The starting design is a 64-residue helical minibinder against human phosphatidylinositol 4-phosphate 3-kinase C2 domain-containing subunit alpha.

Target: SNADEPILSFSPKTYSFRQDGRIKEVSVFTYHKKYNPDKHYIYVVRILREGQIEPSFVFRTFDEFQELHNKLSIIFPLWKLPGFPNRMVLGRTHIKDVAAKRKIELNSYLQSLMNASTDVAECDLVCTFFHPLLRDEKAEGIA

Starting design: MSKKQEAEDFVEMLKNLSPLDRAALEAGLRELRAAEKPSRAQISDFMAFLAWLLRRYQRRKRAQ

Computed backbone of the complex, before any changes:
């Protein structure tokens, strides 16, 4: 219907774990800076689903993680969400560049999310966040 | 598939990586090289990413 909007702005529709399969493991594998259309970071997320021997990967920007977090806060207002990484971090620790610190923080965020109650960890919003987009599967792999 | 065919597919995949995939592969490699002693998990994750790129490339070839 005209009132139905995508649950996440960057996904074409809503997906469920009944369709996609439950996630056993998730982690942030790596990241890189991207300049088009504007300067931002993209993160490569590793996903291992139940019944899979080998993981799959999706590409998500920091803003897409932020949208996930913001919407989870609305849907689960009583759940104590893990702290979400600060967009404006320049460091209390100058061990590595900002992107390396961000990878660790987002990985920790995902670990906390997936270890939350089943209601949170397996909701359609989370499933849709991890559902492959065209950028993850086909258009970006053509020469 | 045979080891020769897999190696040929791997080389061809590397030649045809999109900018996004190439940047991700290079970033993963930089993380391994930055570690003085990369862990088994780090190496395994990088190898899994390479394998995933290859599987995706092979799926695309078959779909054409």
């Amino acid at each position: 219907s005209n009132a139905d909007e995508p649950i996440l702005s960057f996904s074409p529709k809503t997906y469920s774990f009944r369709q996609d399969g439950r996630i056993k493991e998730v982690s942030v594998f790596t990241y890189h800076k991207k300049y088009n259309p504007d300067k931002h970071y993209i993160y490569v997320v590793r996903i291992l689903r139940e019944g899979q021997i080998e993981p799959s990967f999706v590409f998500r920007t920091f803003d897409e993680f932020q949208e996930l977090h913001n919407k989870l806060s609305i849907i689960f207002p009583l759940w104590k969400l893990p702290g979400f990484p600060n967009r404006m971090v320049l460091g209390r620790t100058h061990i590595k560049d900002v992107a390396a610190k961000r990878k660790i923080e987002l990985n920790s965020y995902l670990q906390s999310l997936m270890n939350a109650s089943t209601d949170v960890a397996e909701c359609d919003l989370v499933c849709t966040f991890f559902h492959p987009l065209l950028r993850d599967e086909k258009a970006e792999g053509i020469a | 598939m045979s080891k020769k065919q897999e190696a040929e597919d791997f080389v061809e995949m590397l030649k045809n990586l999109s900018p996004l995939d190439r940047a991700a592969l290079e970033a993963g490699l930089r993380e391994l090289r930055a570690a003085e002693k990369p862990s088994r998990a780090q190496i395994s994750d990088f190898m899994a990413f390479l394998a995933w790129l290859l599987r995706r490339y092979q799926r695309r070839k078959r779909a054409q």

The binder's second and third helices lie across the target's strands. Helix 2 meets target Thr30, His32 and Lys103, while helix 3 covers target Phe29, Val44, Phe57 and Phe59 and reaches Asp136 to Lys138. All structures and binding effects here are computational predictions, not measurements. Each candidate carries substitutions in the template, the best binder design so far.

## Candidate 1: F49A, R56E

Binder Phe49 packs on target Phe29, Val44 and Phe57, and Arg56 hydrogen-bonds to the backbone of target Asp136. The candidate is predicted to bind far worse and has no reliable pose. Losing the ring probably leaves a hollow, and glutamate cannot donate arginine's hydrogen bond, but the two effects are not separable.

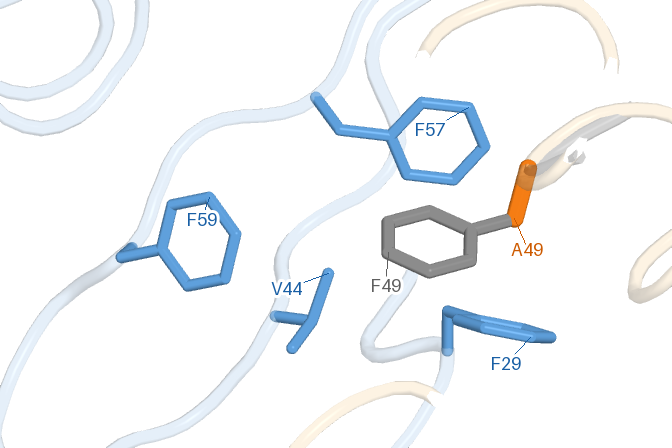
F49A overlaid on the template's pose near target Phe29, Val44, Phe57 and Phe59, with the old side chain gray, the new one orange and target residues blue. The close-ups each come from a single predicted structure, whose polar contacts are dashed; only those that persist from model to model count as bonds in the text.

## Candidate 2: D45A

Binder Asp45 rests against target Phe29 and forms a salt bridge with target Arg46. The predicted effect is strongly negative, leaving the binder's placement uncertain. This lone substitution suggests that the charge pair anchors helix 3.

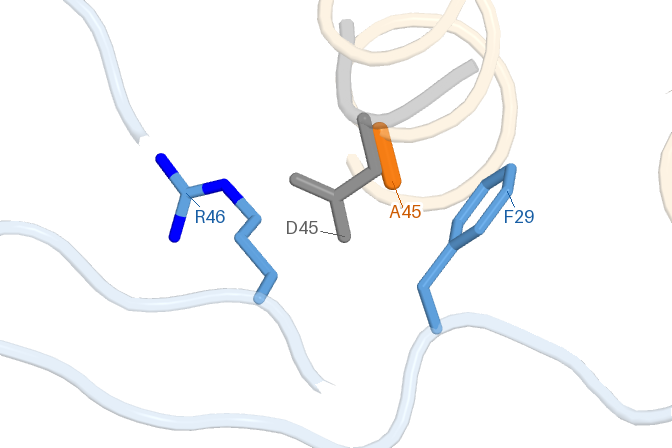
D45A with target Phe29 and Arg46.

## Candidate 3: A48V, R55Y

Binder Ala48 touches target Pro55, while Arg55 pairs with target Glu54 and hydrogen-bonds to the Pro55 backbone. The candidate is expected to be a much weaker binder, and no dependable complex emerges. Valine may crowd the proline, and tyrosine lacks the charge for a salt bridge.

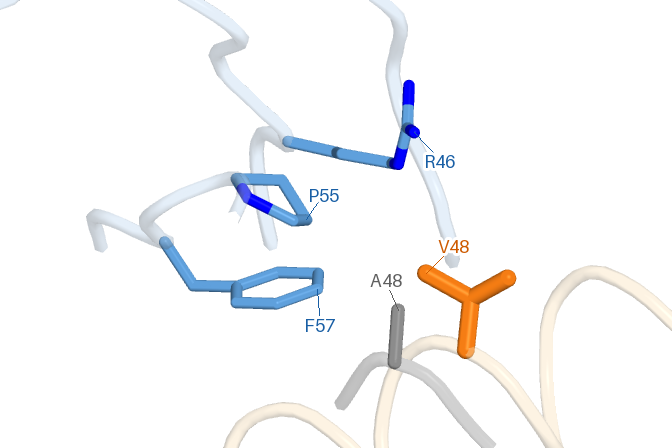
A48V with target Arg46, Pro55 and Phe57.

## Candidate 4: A27S, G28D, D45S, R55E

Binder Ala27 packs on target Thr30, Gly28 grazes target Phe29 and Thr30, and Asp45 and Arg55 pair with target Arg46 and Glu54. The set is predicted to be highly deleterious, with no settled pose. Losing Asp45 could suffice, and Glu55 may also repel target Glu54.

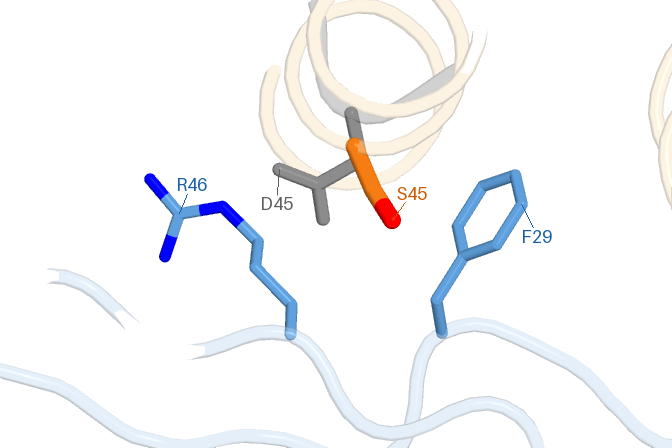
D45S overlaid on the template's pose, with target Phe29 and Arg46.

## Candidate 5: G28A

Binder Gly28 only brushes target Phe29 and Thr30. The substitution is predicted to be neutral and is not kept. The new methyl packs on Phe29, but binder Phe46 loses that ring and Phe49 loses target Val44, so the changes may cancel.

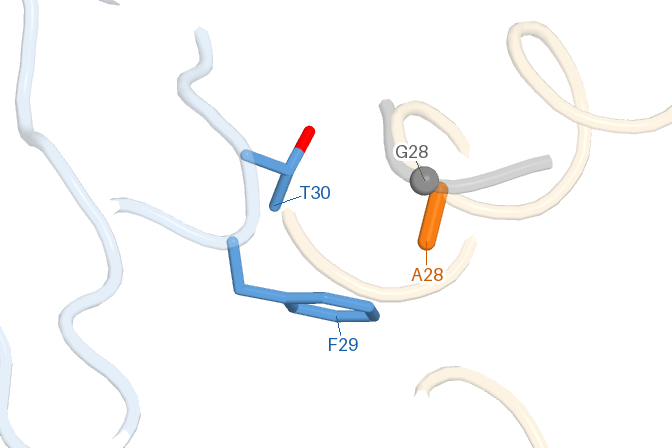
G28A with target Phe29 and Thr30.

## Candidate 6: Q64N

Gln64, the binder's last residue, has no lasting target contact. Predicted binding is about the same, and the template stands. The shorter amide is equally uninvolved.

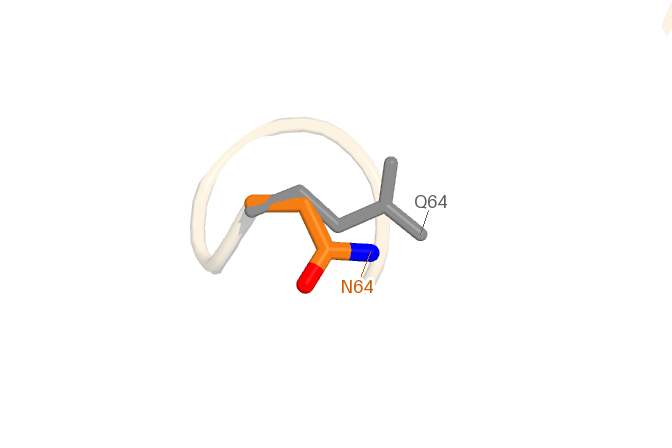
Q64N, with no target residue close enough to draw.

## Candidate 7: A48G, F49L

Binder Ala48 sits on target Pro55, and Phe49 on target Phe29, Val44 and Phe57. The candidate is predicted to bind much worse, without a trustworthy pose. Both substitutions remove packing surface, and glycine may also loosen the helix.

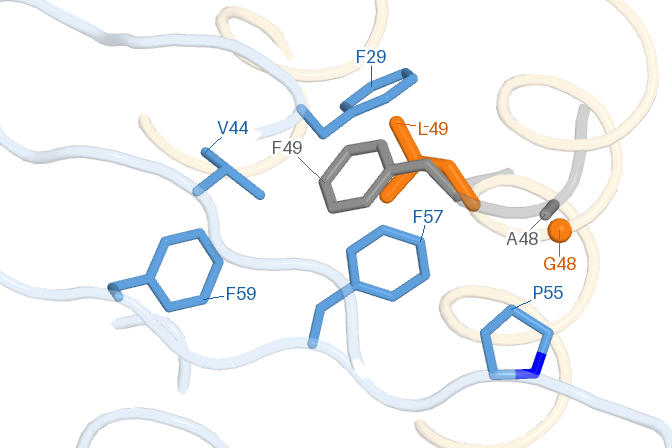
A48G and F49L with target Phe29, Val44, Pro55, Phe57 and Phe59.

## Candidate 8: A24T

Binder Ala24 falls just short of packing on target Thr30, His32, Val44 and Phe59. The predicted effect is positive, and the candidate becomes the template. Thr24 hydrogen-bonds to His32 and packs on His32, Val44 and Phe59. Its hydroxyl and methyl seem to suit this partly polar, partly greasy spot, outweighing some packing lost by binder Phe46, Phe49 and Arg55.

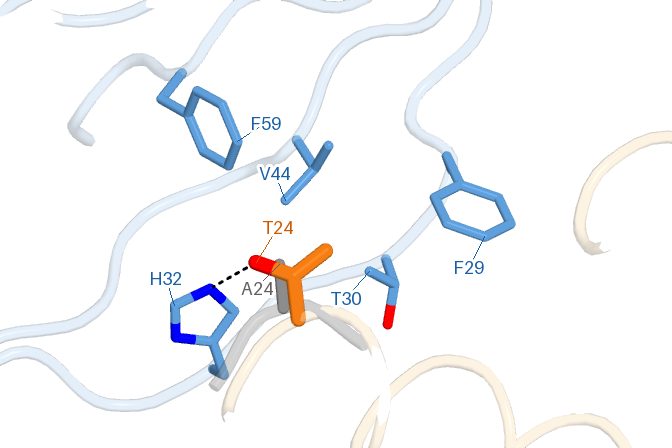
A24T with target Phe29, Thr30, His32, Val44 and Phe59.

## Candidate 9: L20V, A23S

Binder Leu20 lies against target His32 and Phe59, and Ala23 against His32. The candidate is expected to be a weaker binder. Both new residues still meet His32, but Val20 touches target Glu140 in place of Phe59, perhaps because it is too short to reach the ring.

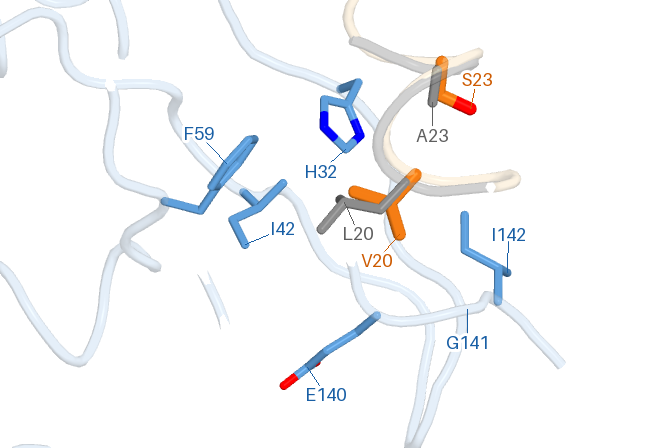
L20V and A23S near target His32, Ile42, Phe59 and Glu140.

## Candidate 10: R40E, R60L

Binder Arg40 has no steady partner, while Arg60 packs on target Lys138 and hydrogen-bonds to the backbone of target Glu137. The pair is predicted to be beneficial, and both substitutions are carried forward. Leu60 packs on target Lys138, Ala139 and Ile142, although binder Leu20 and Thr24 stop packing on target His32. The nonpolar contact is a plausible cause, but Glu40, still off the interface, could contribute through overall charge.

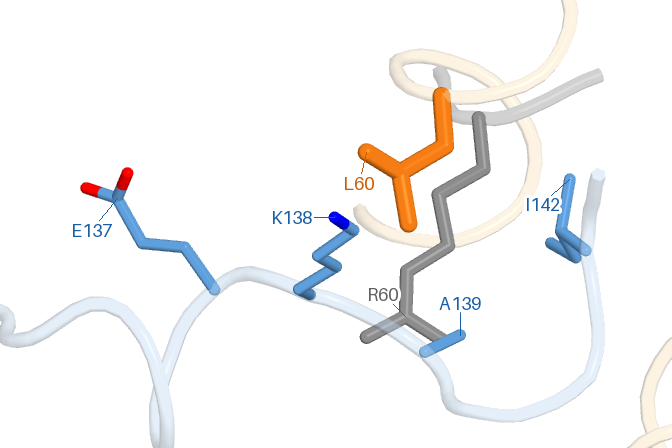
R60L with target Glu137, Lys138, Ala139 and Ile142.

## Candidate 11: L20K, D21E, D45V, R55Q

Binder Leu20 packs on target Phe59, which Asp21 skims. Asp45 pairs with target Arg46, and Arg55 now only grazes target Glu54. The predicted effect is sharply negative, and the pose is unresolved. Removing the acid at 45 and putting a charge beside Phe59 are both likely costs.

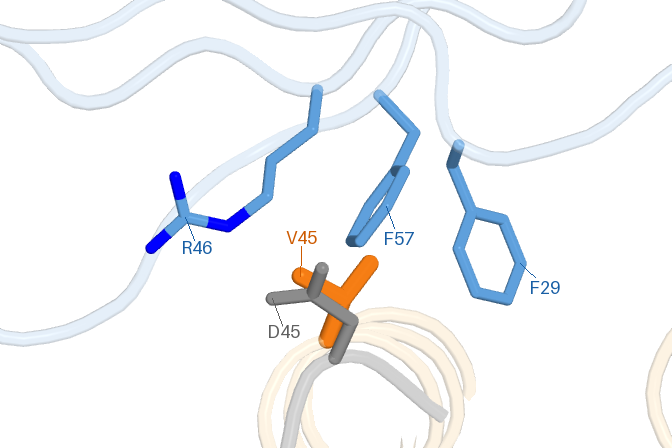
D45V overlaid on the template's pose, with target Phe29, Arg46 and Phe57.

## Candidate 12: A27V, F46R

Binder Ala27 lightly touches target Thr30, Tyr31 and His32, and Phe46 packs on target Phe29. The candidate is predicted to bind far worse. Val27 and Arg46 keep the same neighbors, and binder Thr24 loses target Phe59. These small shifts do not explain so large a drop.

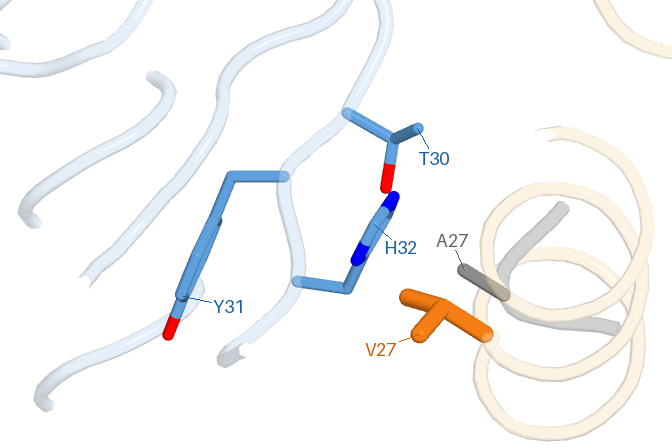
A27V with target Thr30, Tyr31 and His32.

## Candidate 13: T24Q, A27D, E31M, D45K

Binder Thr24 hydrogen-bonds to target His32, Ala27 skims target Thr30 to His32, Glu31 engages target Thr30 and Lys103, and Asp45 pairs with target Arg46. A much weaker binder is expected, with no credible placement. Neither salt bridge can survive, and Lys45 would probably face a like charge.

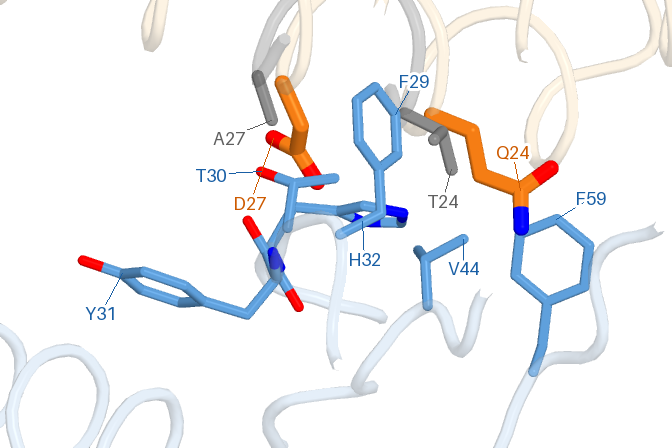
T24Q and A27D overlaid on the template's pose, near target Thr30, His32, Val44 and Phe59.

## Candidate 14: D45E, F49I

Binder Asp45 contacts target Phe29 and Arg46, and Phe49 lies on target Phe29 and Phe57. Together the substitutions are predicted to be strongly deleterious. Glu45 keeps the salt bridge but leaves Phe29, while Ile49 still touches both rings. Binder Thr24 loses target His32, Val44 and Phe59, despite small gains elsewhere. Preserving charge and hydrophobicity seems insufficient when side-chain shape changes.

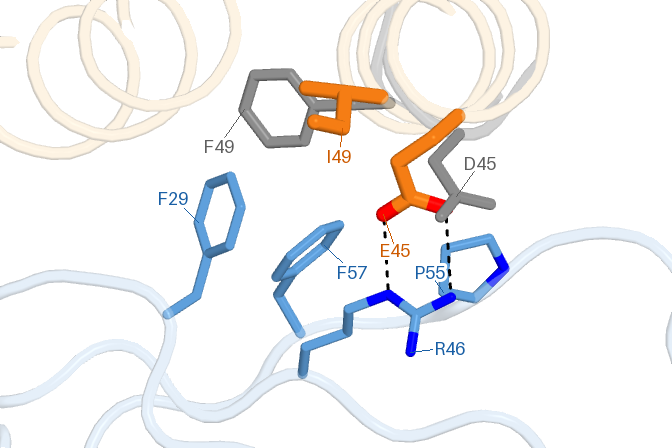
D45E and F49I with target Phe29, Arg46, Pro55 and Phe57, the old binder overlaid on the new pose.

## Candidate 15: A34S

Binder Ala34, in helix 2, makes no regular contact with the target. The predicted effect is negligible, so the template is unchanged. The added hydroxyl finds no target partner.

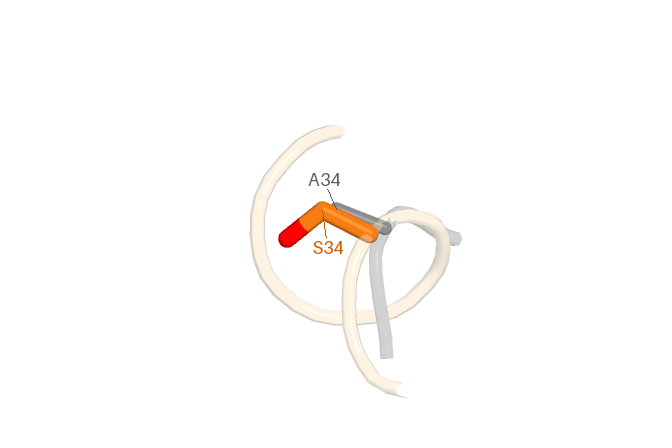
A34S, with no target residue within drawing range.

## Candidate 16: E6L, A23H, G28A, L32I

Binder Glu6 and Leu32 are off the interface, Ala23 packs on target His32, and Gly28 brushes target Phe29 and Thr30. The candidate is predicted to bind better, and all four substitutions enter the template. His23 packs on His32 and Ala28 on Phe29, while Leu6 and Ile32 stay clear. The binder's Leu20 backbone gains a hydrogen bond to His32, and Arg55 regains its bonds to target Glu54 and Pro55, though Thr24 loses target Phe59. Better seating of the helices may be responsible. No single substitution can be credited, and G28A alone was predicted to be neutral.

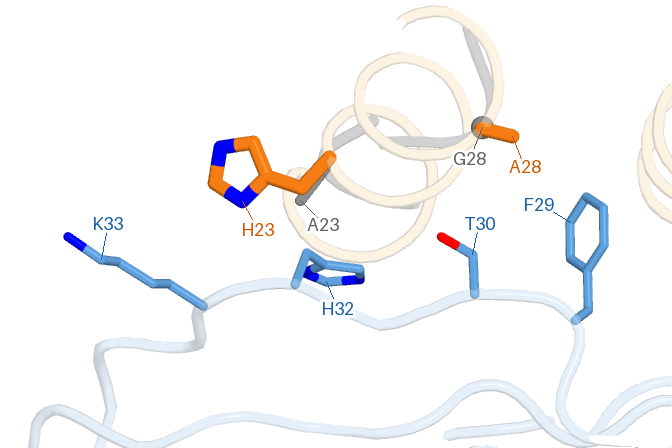
A23H and G28A with target Phe29, Thr30, His32 and Lys33.

## Candidate 17: E31A, R55M

Binder Glu31 hydrogen-bonds to target Thr30 and pairs with target Lys103, while Arg55 holds target Glu54 and the Pro55 backbone. The predicted effect is strongly negative. Neither replacement keeps a steady contact, and binder Arg59 loses a salt bridge to target Glu137. Nonpolar side chains apparently cannot hold these charged edges of the site.

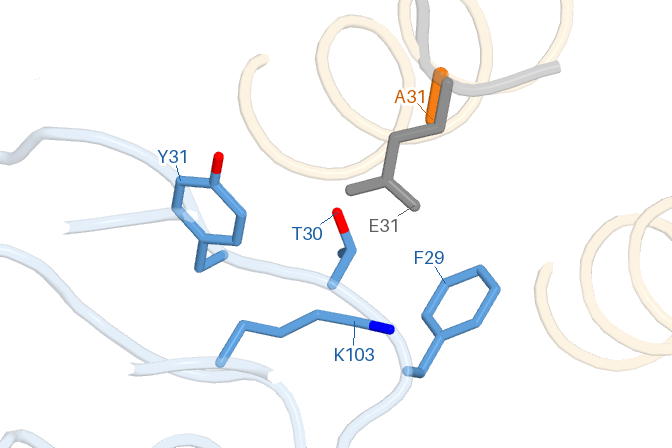
E31A with target Phe29, Thr30, Tyr31 and Lys103.

## Candidate 18: W52L, R56V

Binder Trp52 spans target Ser56, Phe57 and Phe59, and Arg56 contacts target Glu137 and the Asp136 backbone. The candidate is expected to be a far weaker binder. The pose shifts, leaving Leu52 on Phe57 alone and Val56 on target Ile142, and binder Ser18 and Leu20 lose contacts too. The smaller side chains probably replace neither the indole's broad face nor arginine's hydrogen bond.

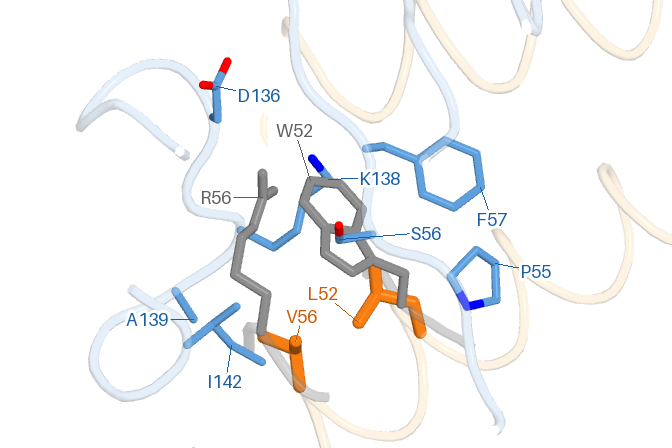
W52L and R56V near target Ser56, Phe57, Asp136 and Ile142.

## Candidate 19: K3E

Binder Lys3, in helix 1, has no stable target contact. The charge reversal is predicted to be neutral and is not adopted. Glu3 also stays clear, and the loss of the hydrogen bond between binder Leu20's backbone and target His32 has no evident cost.

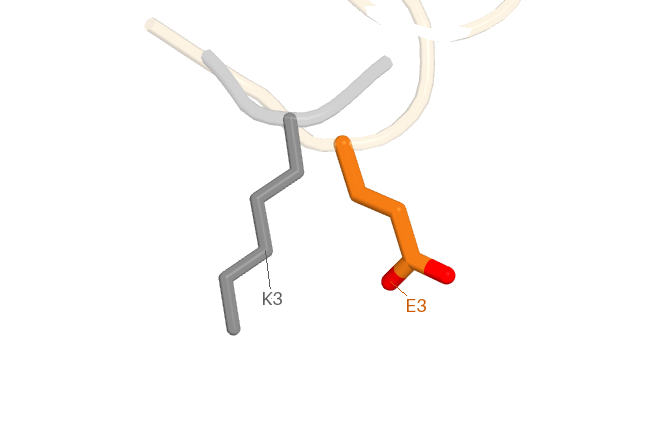
K3E, with no target residue near enough to show.

## What the target wants

The best design is candidate 16, which carries E6L, A23H, A24T, G28A, L32I, R40E and R60L. It is predicted to bind far better than the start, with a confidently modelled interface.

Final design: MSKKQLAEDFVEMLKNLSPLDRHTLEAALREIRAAEKPSEAQISDFMAFLAWLLRRYQRLKRAQ

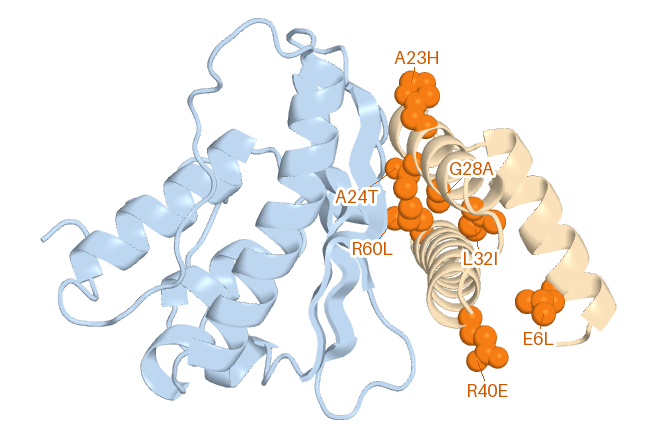
The final complex, with the target pale blue, the binder pale orange and side chains that differ from the start as orange spheres.

The predictions favor an aromatic center, with binder Phe49 and Trp52 covering target Phe29, Phe57 and Phe59, and a small Ala48 against target Pro55. On helix 2 they favor leucine at 20 and threonine at 24, whose hydroxyl meets target His32. Histidine at 23, alanine at 28 and leucine at 60, the last against target Lys138, also fit, though their gains came only in combinations.

Around this center, the predictions favor matched polar partners: binder Asp45 with target Arg46, Glu31 with target Thr30 and Lys103, Arg55 with target Glu54, and Arg56 with the target Asp136 backbone. Asp45 has the clearest support, since the others changed only alongside further substitutions.

The predictions argue against shrinking the aromatics, removing or reversing these charges, and assuming that a similar side chain will fit at 45 or 49. The substitutions tried at binder positions 3, 34 and 64, away from the interface, make no appreciable predicted difference.